# A helical minibinder against thiogalactoside acetyltransferase

A phenylalanine, set on a loop with two tryptophans nearby, is the landmark of this site on thiogalactoside acetyltransferase from Eubacteriales. A 63-residue minibinder was altered in successive trials against it. All structures and effects described here came from computation, and none from experiment.

Target sequence: MMNESNVVIDNSSIVEHKMISPLGSLAVGKECVINGELVCTTGSIVIGNYVVINQNTRIFSADKIIIKDNVMISWGCNIVDSNMHSMHSADRLRDTQTAREAIRTNTMGQNIDYSNIISKPIVIKENAWIGFNAIIMKGVTIGRGSIVGAGSVVTKDIPDYAVVAGNPAKIIKYTD

Starting binder: SKYDFTKAEDIEKYLNYAIEEAKTEENKEALKETKKQFYILVAQGMNQAMKFDMVQMINVFLN

Predicted starting complex, target first:
Amino acid sequence: MMNESNVVIDNSSIVEHKMISPLGSLAVGKECVINGELVCTTGSIVIGNYVVINQNTRIFSADKIIIKDNVMISWGCNIVDSNMHSMHSADRLRDTQTAREAIRTNTMGQNIDYSNIISKPIVIKENAWIGFNAIIMKGVTIGRGSIVGAGSVVTKDIPDYAVVAGNPAKIIKYTD
Amino acid sequence: SKYDFTKAEDIEKYLNYAIEEAKTEENKEALKETKKQFYILVAQGMNQAMKFDMVQMINVFLN
Repeated sequence: MMNESNVVIDNSSIVEHKMISPLGSLAVGKECVINGELVCTTGSIVIGNYVVINQNTRIFSADKIIIKDNVMISWGCNIVDSNMHSMHSADRLRDTQTAREAIRTNTMGQNIDYSNIISKPIVIKENAWIGFNAIIMKGVTIGRGSIVGAGSVVTKDIPDYAVVAGNPAKIIKYTD
Repeated sequence: SKYDFTKAEDIEKYLNYAIEEAKTEENKEALKETKKQFYILVAQGMNQAMKFDMVQMINVFLN
């Protein structure tokens, strides 16, 4: 398992799938079980203690994604703090050409120009529960103890203890 | 009891019951979306942990 200066995983935690570039970072606290995929291009992922992230979930950071203690993320979620690519077609053409060269030369991430990618941090606060196949968009804060219903697309901050559902997600009720 | 949640078909029956019994239109819509996600998971294969988690998600919107 890769244990470099930009990747710090507590010995009590299990992380099955990660792809962390030299420009990114990953920190994982105690007693986590992470079967989803953790990807950092230019960003960081910081995971607290007692976090469960189930299989087929992808967490992709170009800026910063913070997942606090006791968060449960179900299967098939996508948590992405960026638009992934520029809205400008010329930039996207260059990115595909750069990716092809990177694969050929094994230099992934080194020649990609990230300057036109829009990103905003995501924070998932303590005890939140993210349901099956949910999507969390850039810049969103998921409140403490909140529940995101299956298939929801969360585009705005979720208050503490809120239960949300839908695309776009809306508050249905509160747990407390 | 009435449902054997180790069986996907009984989870589907429970979903249908929950949709009919939902207390608000917002809960009913959330359950209908949950049902769509259930069919996606069935097509991909559901293990017992996923089945348990699905039942708990249904209960969030039924109650």

The binder's second and third helices faced the target's aromatic patch (Phe132, Trp75 and Trp129) and a neighbouring surface of small and aliphatic residues, including Gly149, Ala150, Val163 and Ile172.

## The aromatic patch and its flanks

Trial 1 made N27S and D53E. The binder's Asn27, in helix 2, grazed the target's Ile172, while Asp53, in helix 3, hydrogen-bonded to the target's Ser74 and lay against Trp75 and Phe132. The variant was predicted to bind more tightly, and both changes were kept. Ser27 remained marginal. Glu53 traded Trp75 contact for packing and a hydrogen bond with Trp129, while retaining Ser74 and Phe132. Its extra methylene probably brought the carboxylate within reach of the indole NH, although the change was not tested alone.

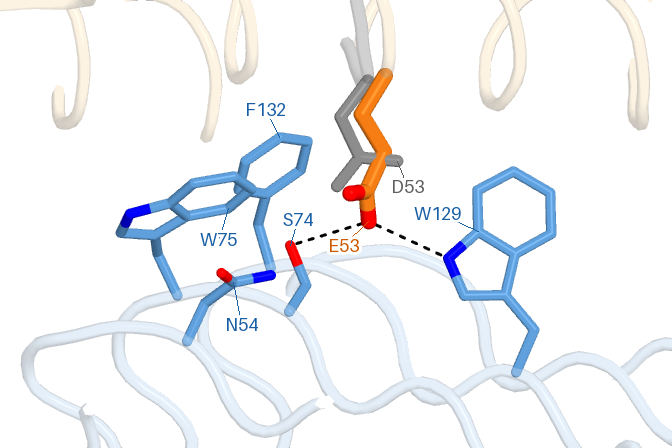
D53E near the target's Ser74, Trp75, Trp129 and Phe132, with the old side chain gray, the new one orange and target residues blue. The close-ups each come from a single predicted structure, whose polar contacts are dashed; the description keeps to bonds found in a majority of the models.

Trial 2 combined A30V and V60I. The binder's Ala30 brushed the target's Ala165, and Val60 sat against Trp129, Ile147 and Val163, with a backbone hydrogen bond to Lys173. The variant was modelled to bind less strongly than the best design so far. Val30 reached Ala165 and Ile172, but Ile60 lost Ile147 and Val163. The added bulk may have disturbed a close fit.

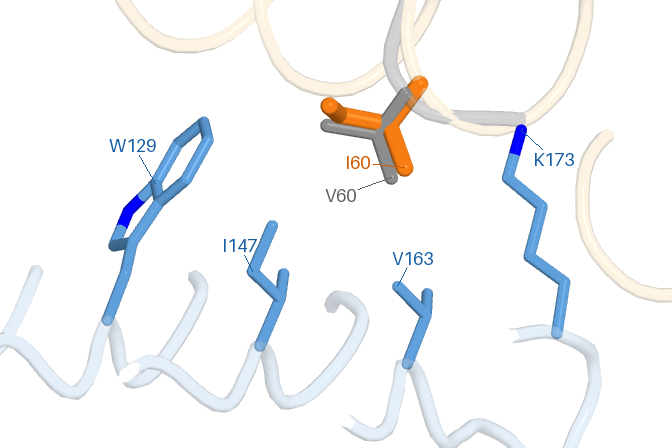
V60I with the target's Trp129, Ile147, Val163 and Lys173.

Trial 3 introduced L41D and N47V. The binder's Leu41 rested on the target's Phe132, and Asn47, in a loop, skimmed Trp75. Predicted affinity decreased sharply. The binder could not be placed reliably, so no new contacts could be read. A charge against the phenyl ring was a plausible cause, as was the loss of a loop-friendly asparagine.

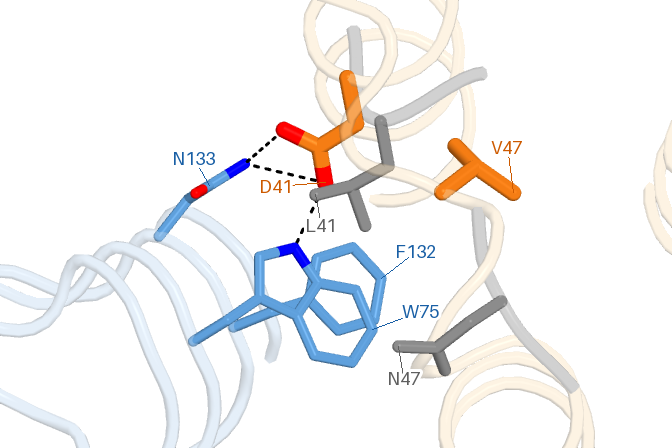
L41D and N47V with the target's Trp75, Phe132 and Asn133.

Trial 4 tested Q37E and E53Q. The binder's Gln37 hydrogen-bonded to the target's Asn133 and touched Ala150 and Gly151, while Glu53 bridged Ser74 and Trp129. The prediction was a worse binder. Glu37 preserved the glutamine's contacts, but Gln53 let go of Trp129 and lay against Trp75. An amide may have been a poorer acceptor for the indole than a carboxylate, though the new charge at 37 could also have contributed.

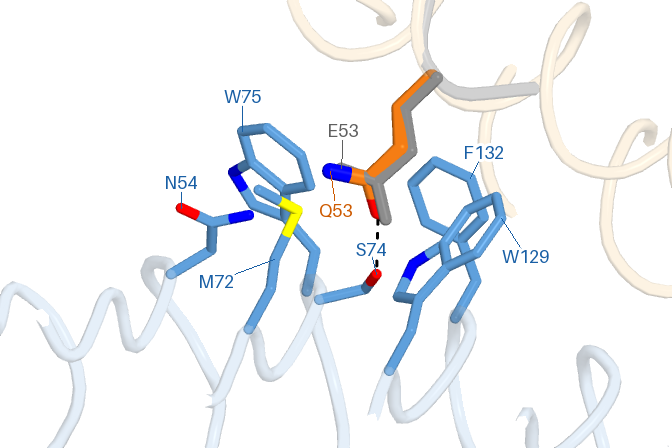
E53Q among the target's Ser74, Trp75, Trp129 and Phe132.

## The surface around the target's Ala150

Trial 5 brought together S27A, M57L and V60I. The binder's Ser27 just reached the target's Ile172, Met57 lay over Trp129 and Gly149, and Val60 met Trp129, Ile147 and Val163. With these changes, the hold on the target was expected to loosen. Ala27 and Ile60 kept their predecessors' contacts, while Leu57 shifted from Gly149 to Ala150. A branched side chain may have followed this surface less well than flexible methionine.

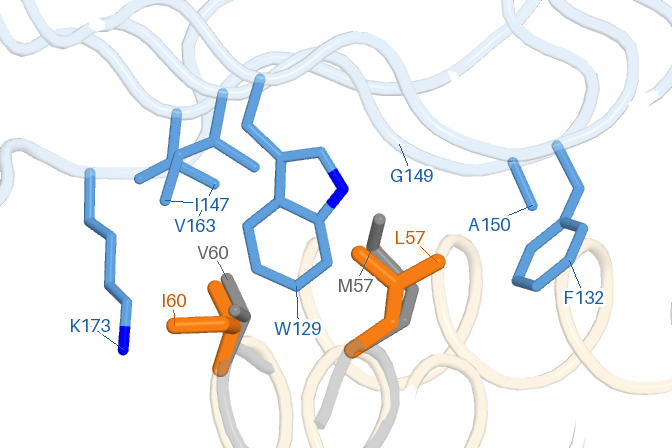
V60I and M57L with the target's Trp129, Ile147, Gly149, Ala150 and Val163.

Trial 6 made E26D and E33L in helix 2. The binder's Glu26 leaned on the target's Ile172, and Glu33 only grazed Ala150 and Gly151. Computed binding was tighter, and both changes were carried forward. Asp26 stayed on Ile172, while Leu33 settled onto Gly151 and Gly166. Glycines leave the backbone exposed, and leucine probably covered it better than a charged side chain had.

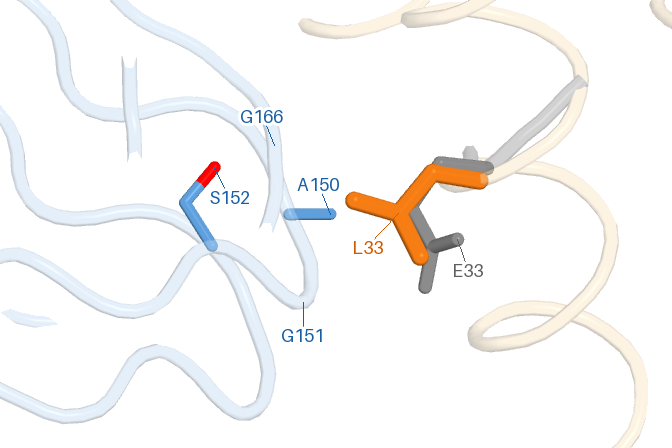
E33L beside the target's Ala150, Gly151, Ser152 and Gly166.

Trial 7 paired T34A with F61Q. The binder's Thr34 brushed the target's Ala150, while Phe61 covered Gly149, Val163, Ala165 and Ile172. The variant was predicted to bind far less strongly. Ala34 remained peripheral, and Gln61 gave up the ring's packing for a hydrogen bond to the Ala150 backbone. That bond, and small contact gains elsewhere, apparently could not replace the buried nonpolar surface.

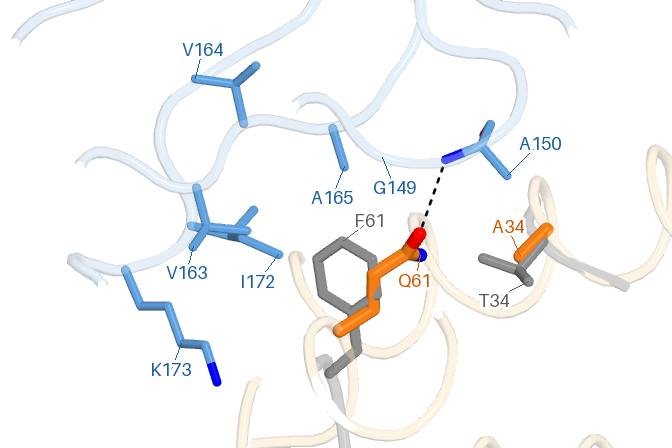
F61Q and T34A with the target's Gly149, Ala150, Val163, Ala165 and Ile172.

## Phe132 and the central contacts

Trial 8 introduced L41N and A49L. The binder's Leu41 lay on the target's Phe132, and Ala49 on Trp75. Modelled affinity fell steeply. Asn41 turned to Trp75 and a hydrogen bond with Asn133, and Leu49 found no stable partner. The binder's Met50 and Glu53 also left Phe132, although Gln37 and Met57 moved onto it. As in trial 3, a polar residue at 41 seemed a poor match for the ring.

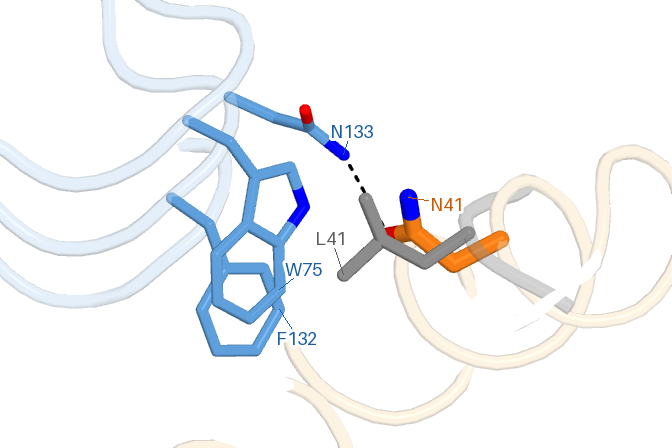
L41N with the target's Trp75, Phe132 and Asn133.

Trial 9 tested L33Q and V60I. The binder's Leu33 covered the target's Gly151 and Gly166, and Val60 touched Trp129, Ile147 and Val163. The result was a weaker predicted binder. Gln33 made no lasting contact, whereas Ile60 retained all of valine's partners. This supported a nonpolar residue at 33, though isoleucine at 60 had also been present in earlier setbacks.

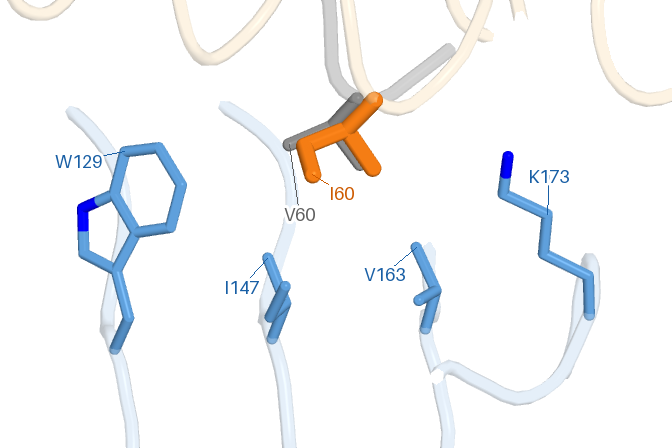
V60I against the target's Trp129, Ile147, Val163 and Lys173.

Trial 10 made Q37A and M57A. The binder's Gln37 engaged the target's Asn133, Ala150 and Gly151, and Met57 spanned Trp129 and Gly149. The modelled hold loosened. Ala37 touched only Asn133, without a hydrogen bond, and Ala57 only Trp129. The binder's Leu33, Met50 and Val60 each lost a partner too, suggesting that the small side chains left the interface underfilled.

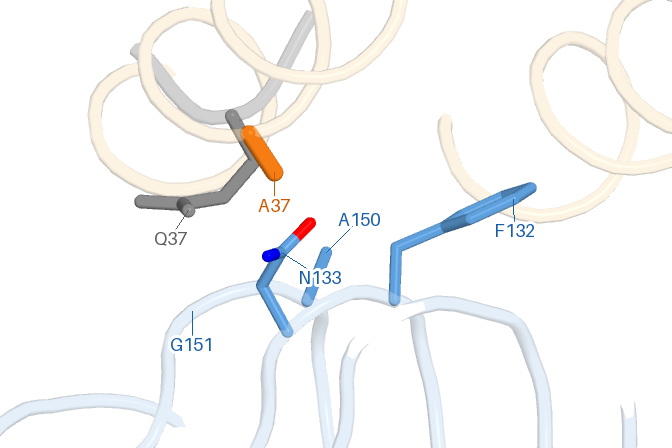
Q37A with the target's Phe132, Asn133, Ala150 and Gly151.

Trial 11 combined L41I and M54F, at binder positions that both pressed on the target's Phe132. The variant was computed to bind more loosely. Both replacements still touched the ring, and the binder's Met57 gained Ile147, so the contacts did not explain the decline.

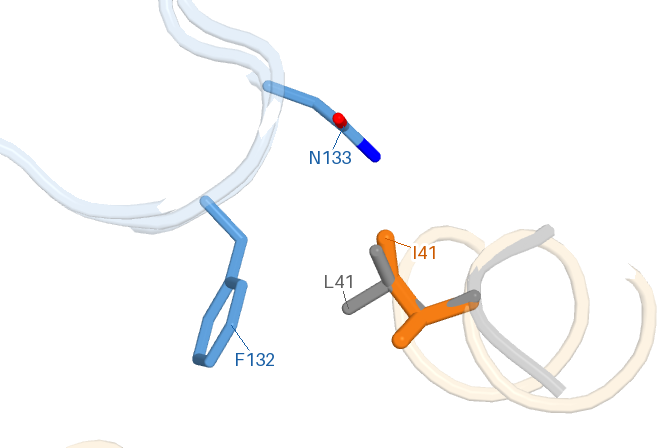
L41I beside the target's Phe132 and Asn133.

Trial 12 introduced E53D and M57P. The binder's Glu53 hydrogen-bonded to the target's Ser74 and Trp129, and Met57 lay on Trp129 and Gly149. Binding was predicted to be much weaker than for the best design so far. No dependable binding arrangement emerged. Proline lacks the backbone NH that a helix needs and probably distorted helix 3, on top of any cost from shortening residue 53.

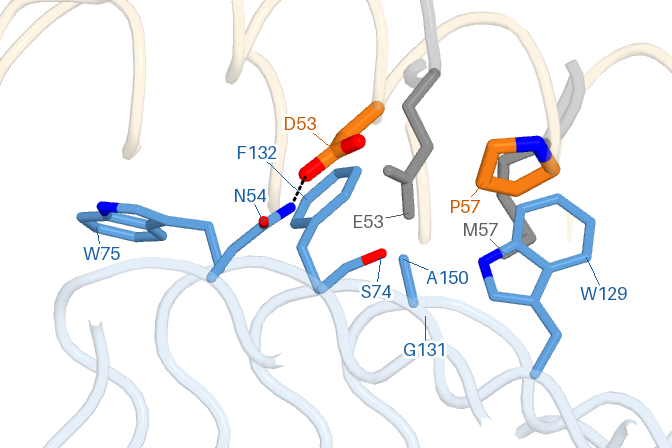
E53D and M57P with the target's Ser74, Trp75, Trp129, Phe132 and Ala150.

## Asn133 and the Trp75 edge

Trial 13 paired Q37N with M54I. The binder's Gln37 hydrogen-bonded to the target's Asn133 and touched Ala150 and Gly151, while Met54 met Phe132. Expected affinity decreased. Asn37 kept the hydrogen bond but exchanged Ala150 and Gly151 for Phe132. Ile54 stayed on that ring and Met57 joined it, while Met50 and Glu53 came away. Either change may have unsettled the packing there.

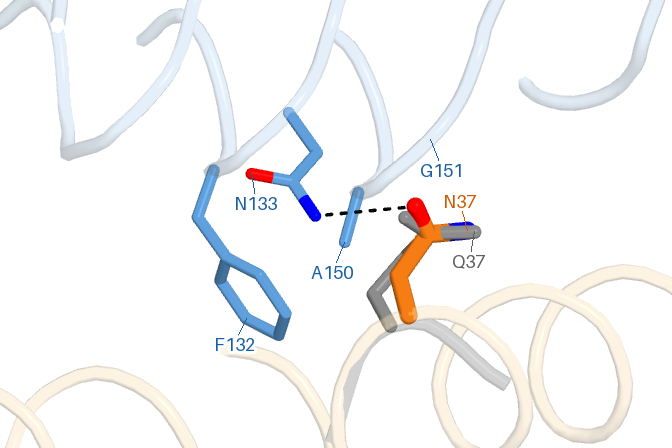
Q37N with the target's Phe132, Asn133, Ala150 and Gly151.

Trial 14 made Y17E, Q37V and A49E. The binder's Tyr17, in helix 1, had no regular target contact. Gln37 held its hydrogen bond to the target's Asn133, and Ala49 touched Trp75. Predicted binding was essentially unchanged, and the changes were not adopted. Glu17 stayed clear of the target, Glu49 kept Trp75, and Val37 nestled against Phe132, Asn133 and Ala150. Nonpolar packing may have made up for the lost hydrogen bond.

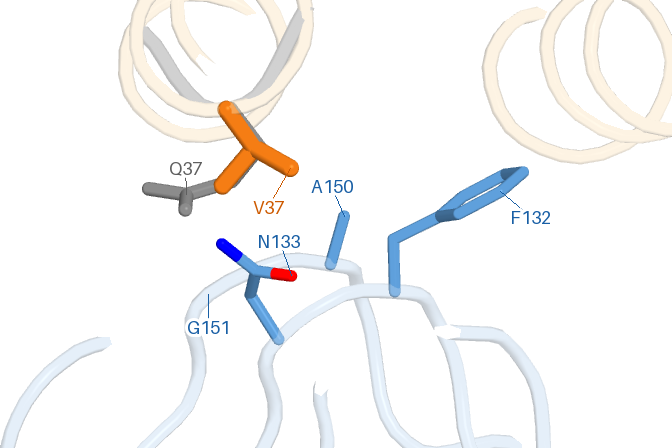
Q37V among the target's Phe132, Asn133, Ala150 and Gly151.

Trial 15 tested A49M and M50L. The binder's Ala49 touched the target's Trp75, and Met50 contacted both Trp75 and Phe132. The computed hold loosened greatly. Leu50 kept both partners, but Met49, like Leu49 earlier, made no persistent contact. Size alone was an unlikely cause, since glutamate had been accommodated at 49. Leucine's branching may have fitted the rings poorly, but the changes were not separated.

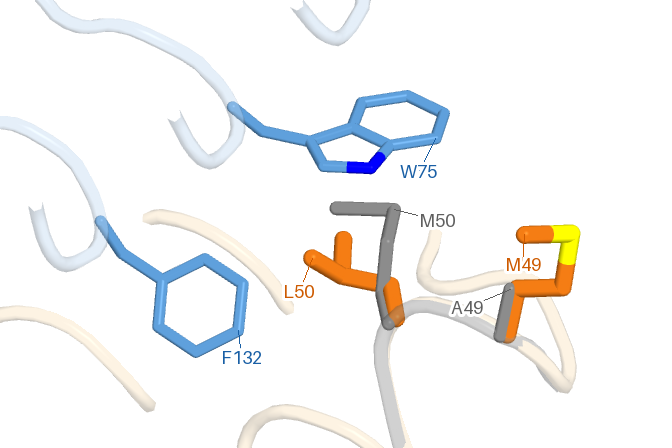
M50L and A49M with the target's Trp75 and Phe132.

Trial 16 combined Q37V, L41M and A49E. The binder's Gln37 engaged the target's Asn133, Ala150 and Gly151, Leu41 rested on Phe132, and Ala49 on Trp75. The variant was predicted to bind more tightly, and all three changes were kept. Val37 and Glu49 made the same contacts as in trial 14, and Met41 remained on Phe132. Flexible methionine may have fitted the ring better, but the comparison was imperfect because trial 14 had also carried Y17E.

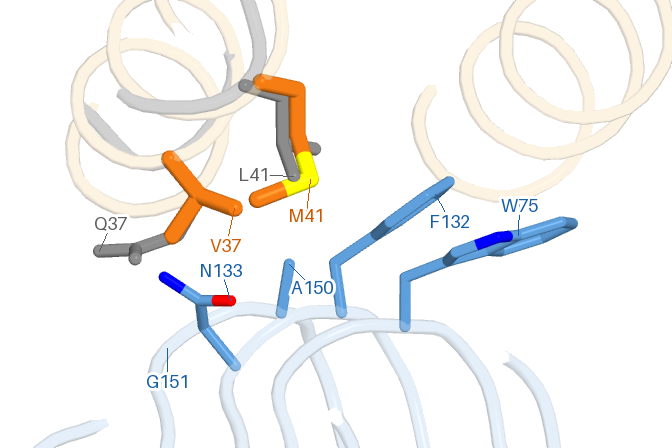
Q37V and L41M with the target's Trp75, Phe132, Asn133 and Ala150.

Trial 17 introduced Q44F and E53D. The binder's Gln44 skimmed the target's Asn56. Glu53 hydrogen-bonded to Ser74 and Trp129 and by now lay against all three aromatic residues. The variant was modelled to bind far less strongly. Phe44 merely grazed the target's Gln55, while Asp53 kept its packing with Trp75 and Phe132 but lost Trp129 and both hydrogen bonds. The shorter reach was the likelier cause, consistent with trial 1, though Phe44 could have shared the blame.

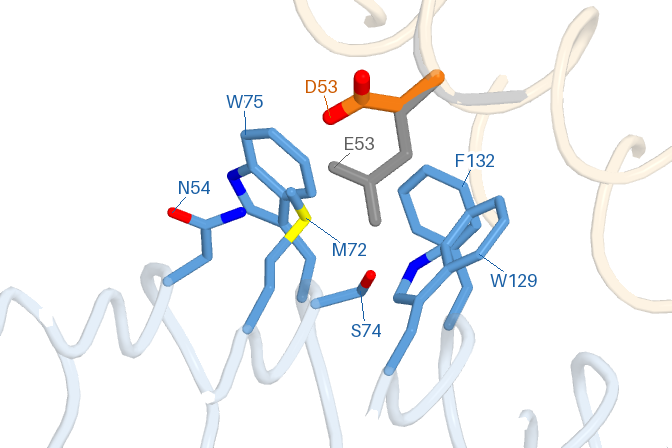
E53D with the target's Ser74, Trp75, Trp129 and Phe132.

## The whole interface

The best design overall came from trial 16 and carried E26D, N27S, E33L, Q37V, L41M, A49E and D53E. It was predicted to bind far better than the starting design, with a confidently modelled interface in which the binder's Asp26 also formed a salt bridge with the target's Lys170.

Final binder: SKYDFTKAEDIEKYLNYAIEEAKTEDSKEALKLTKKVFYIMVAQGMNQEMKFEMVQMINVFLN

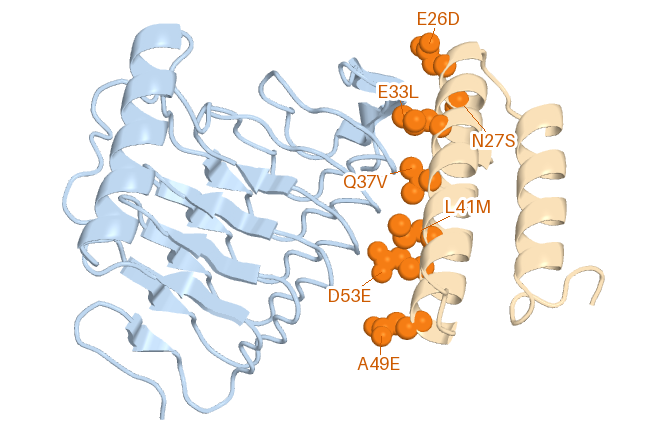
The final complex, with the target pale blue, the binder pale orange and side chains that differ from the start as orange spheres.

The predictions favored surrounding the target's Phe132 with nonpolar side chains: valine at binder position 37 and flexible methionines at 41, 50 and 54. They favored glutamate at 53, long enough to hydrogen-bond to both Ser74 and Trp129, and accepted another at 49 beside Trp75. On the adjoining surface, they favored Leu33 over the target's Gly151 and Gly166, Met57 across Trp129 and Gly149, compact Val60 by Ile147, and the Phe61 ring over Val163, Ala165 and Ile172.

They disfavored variants with polar residues at 33, 41 or 61, aspartate or glutamine at 53, leucine or methionine at 49, isoleucine at 60, or proline within helix 3. Because every trial combined changes, these preferences for individual positions remained inferences.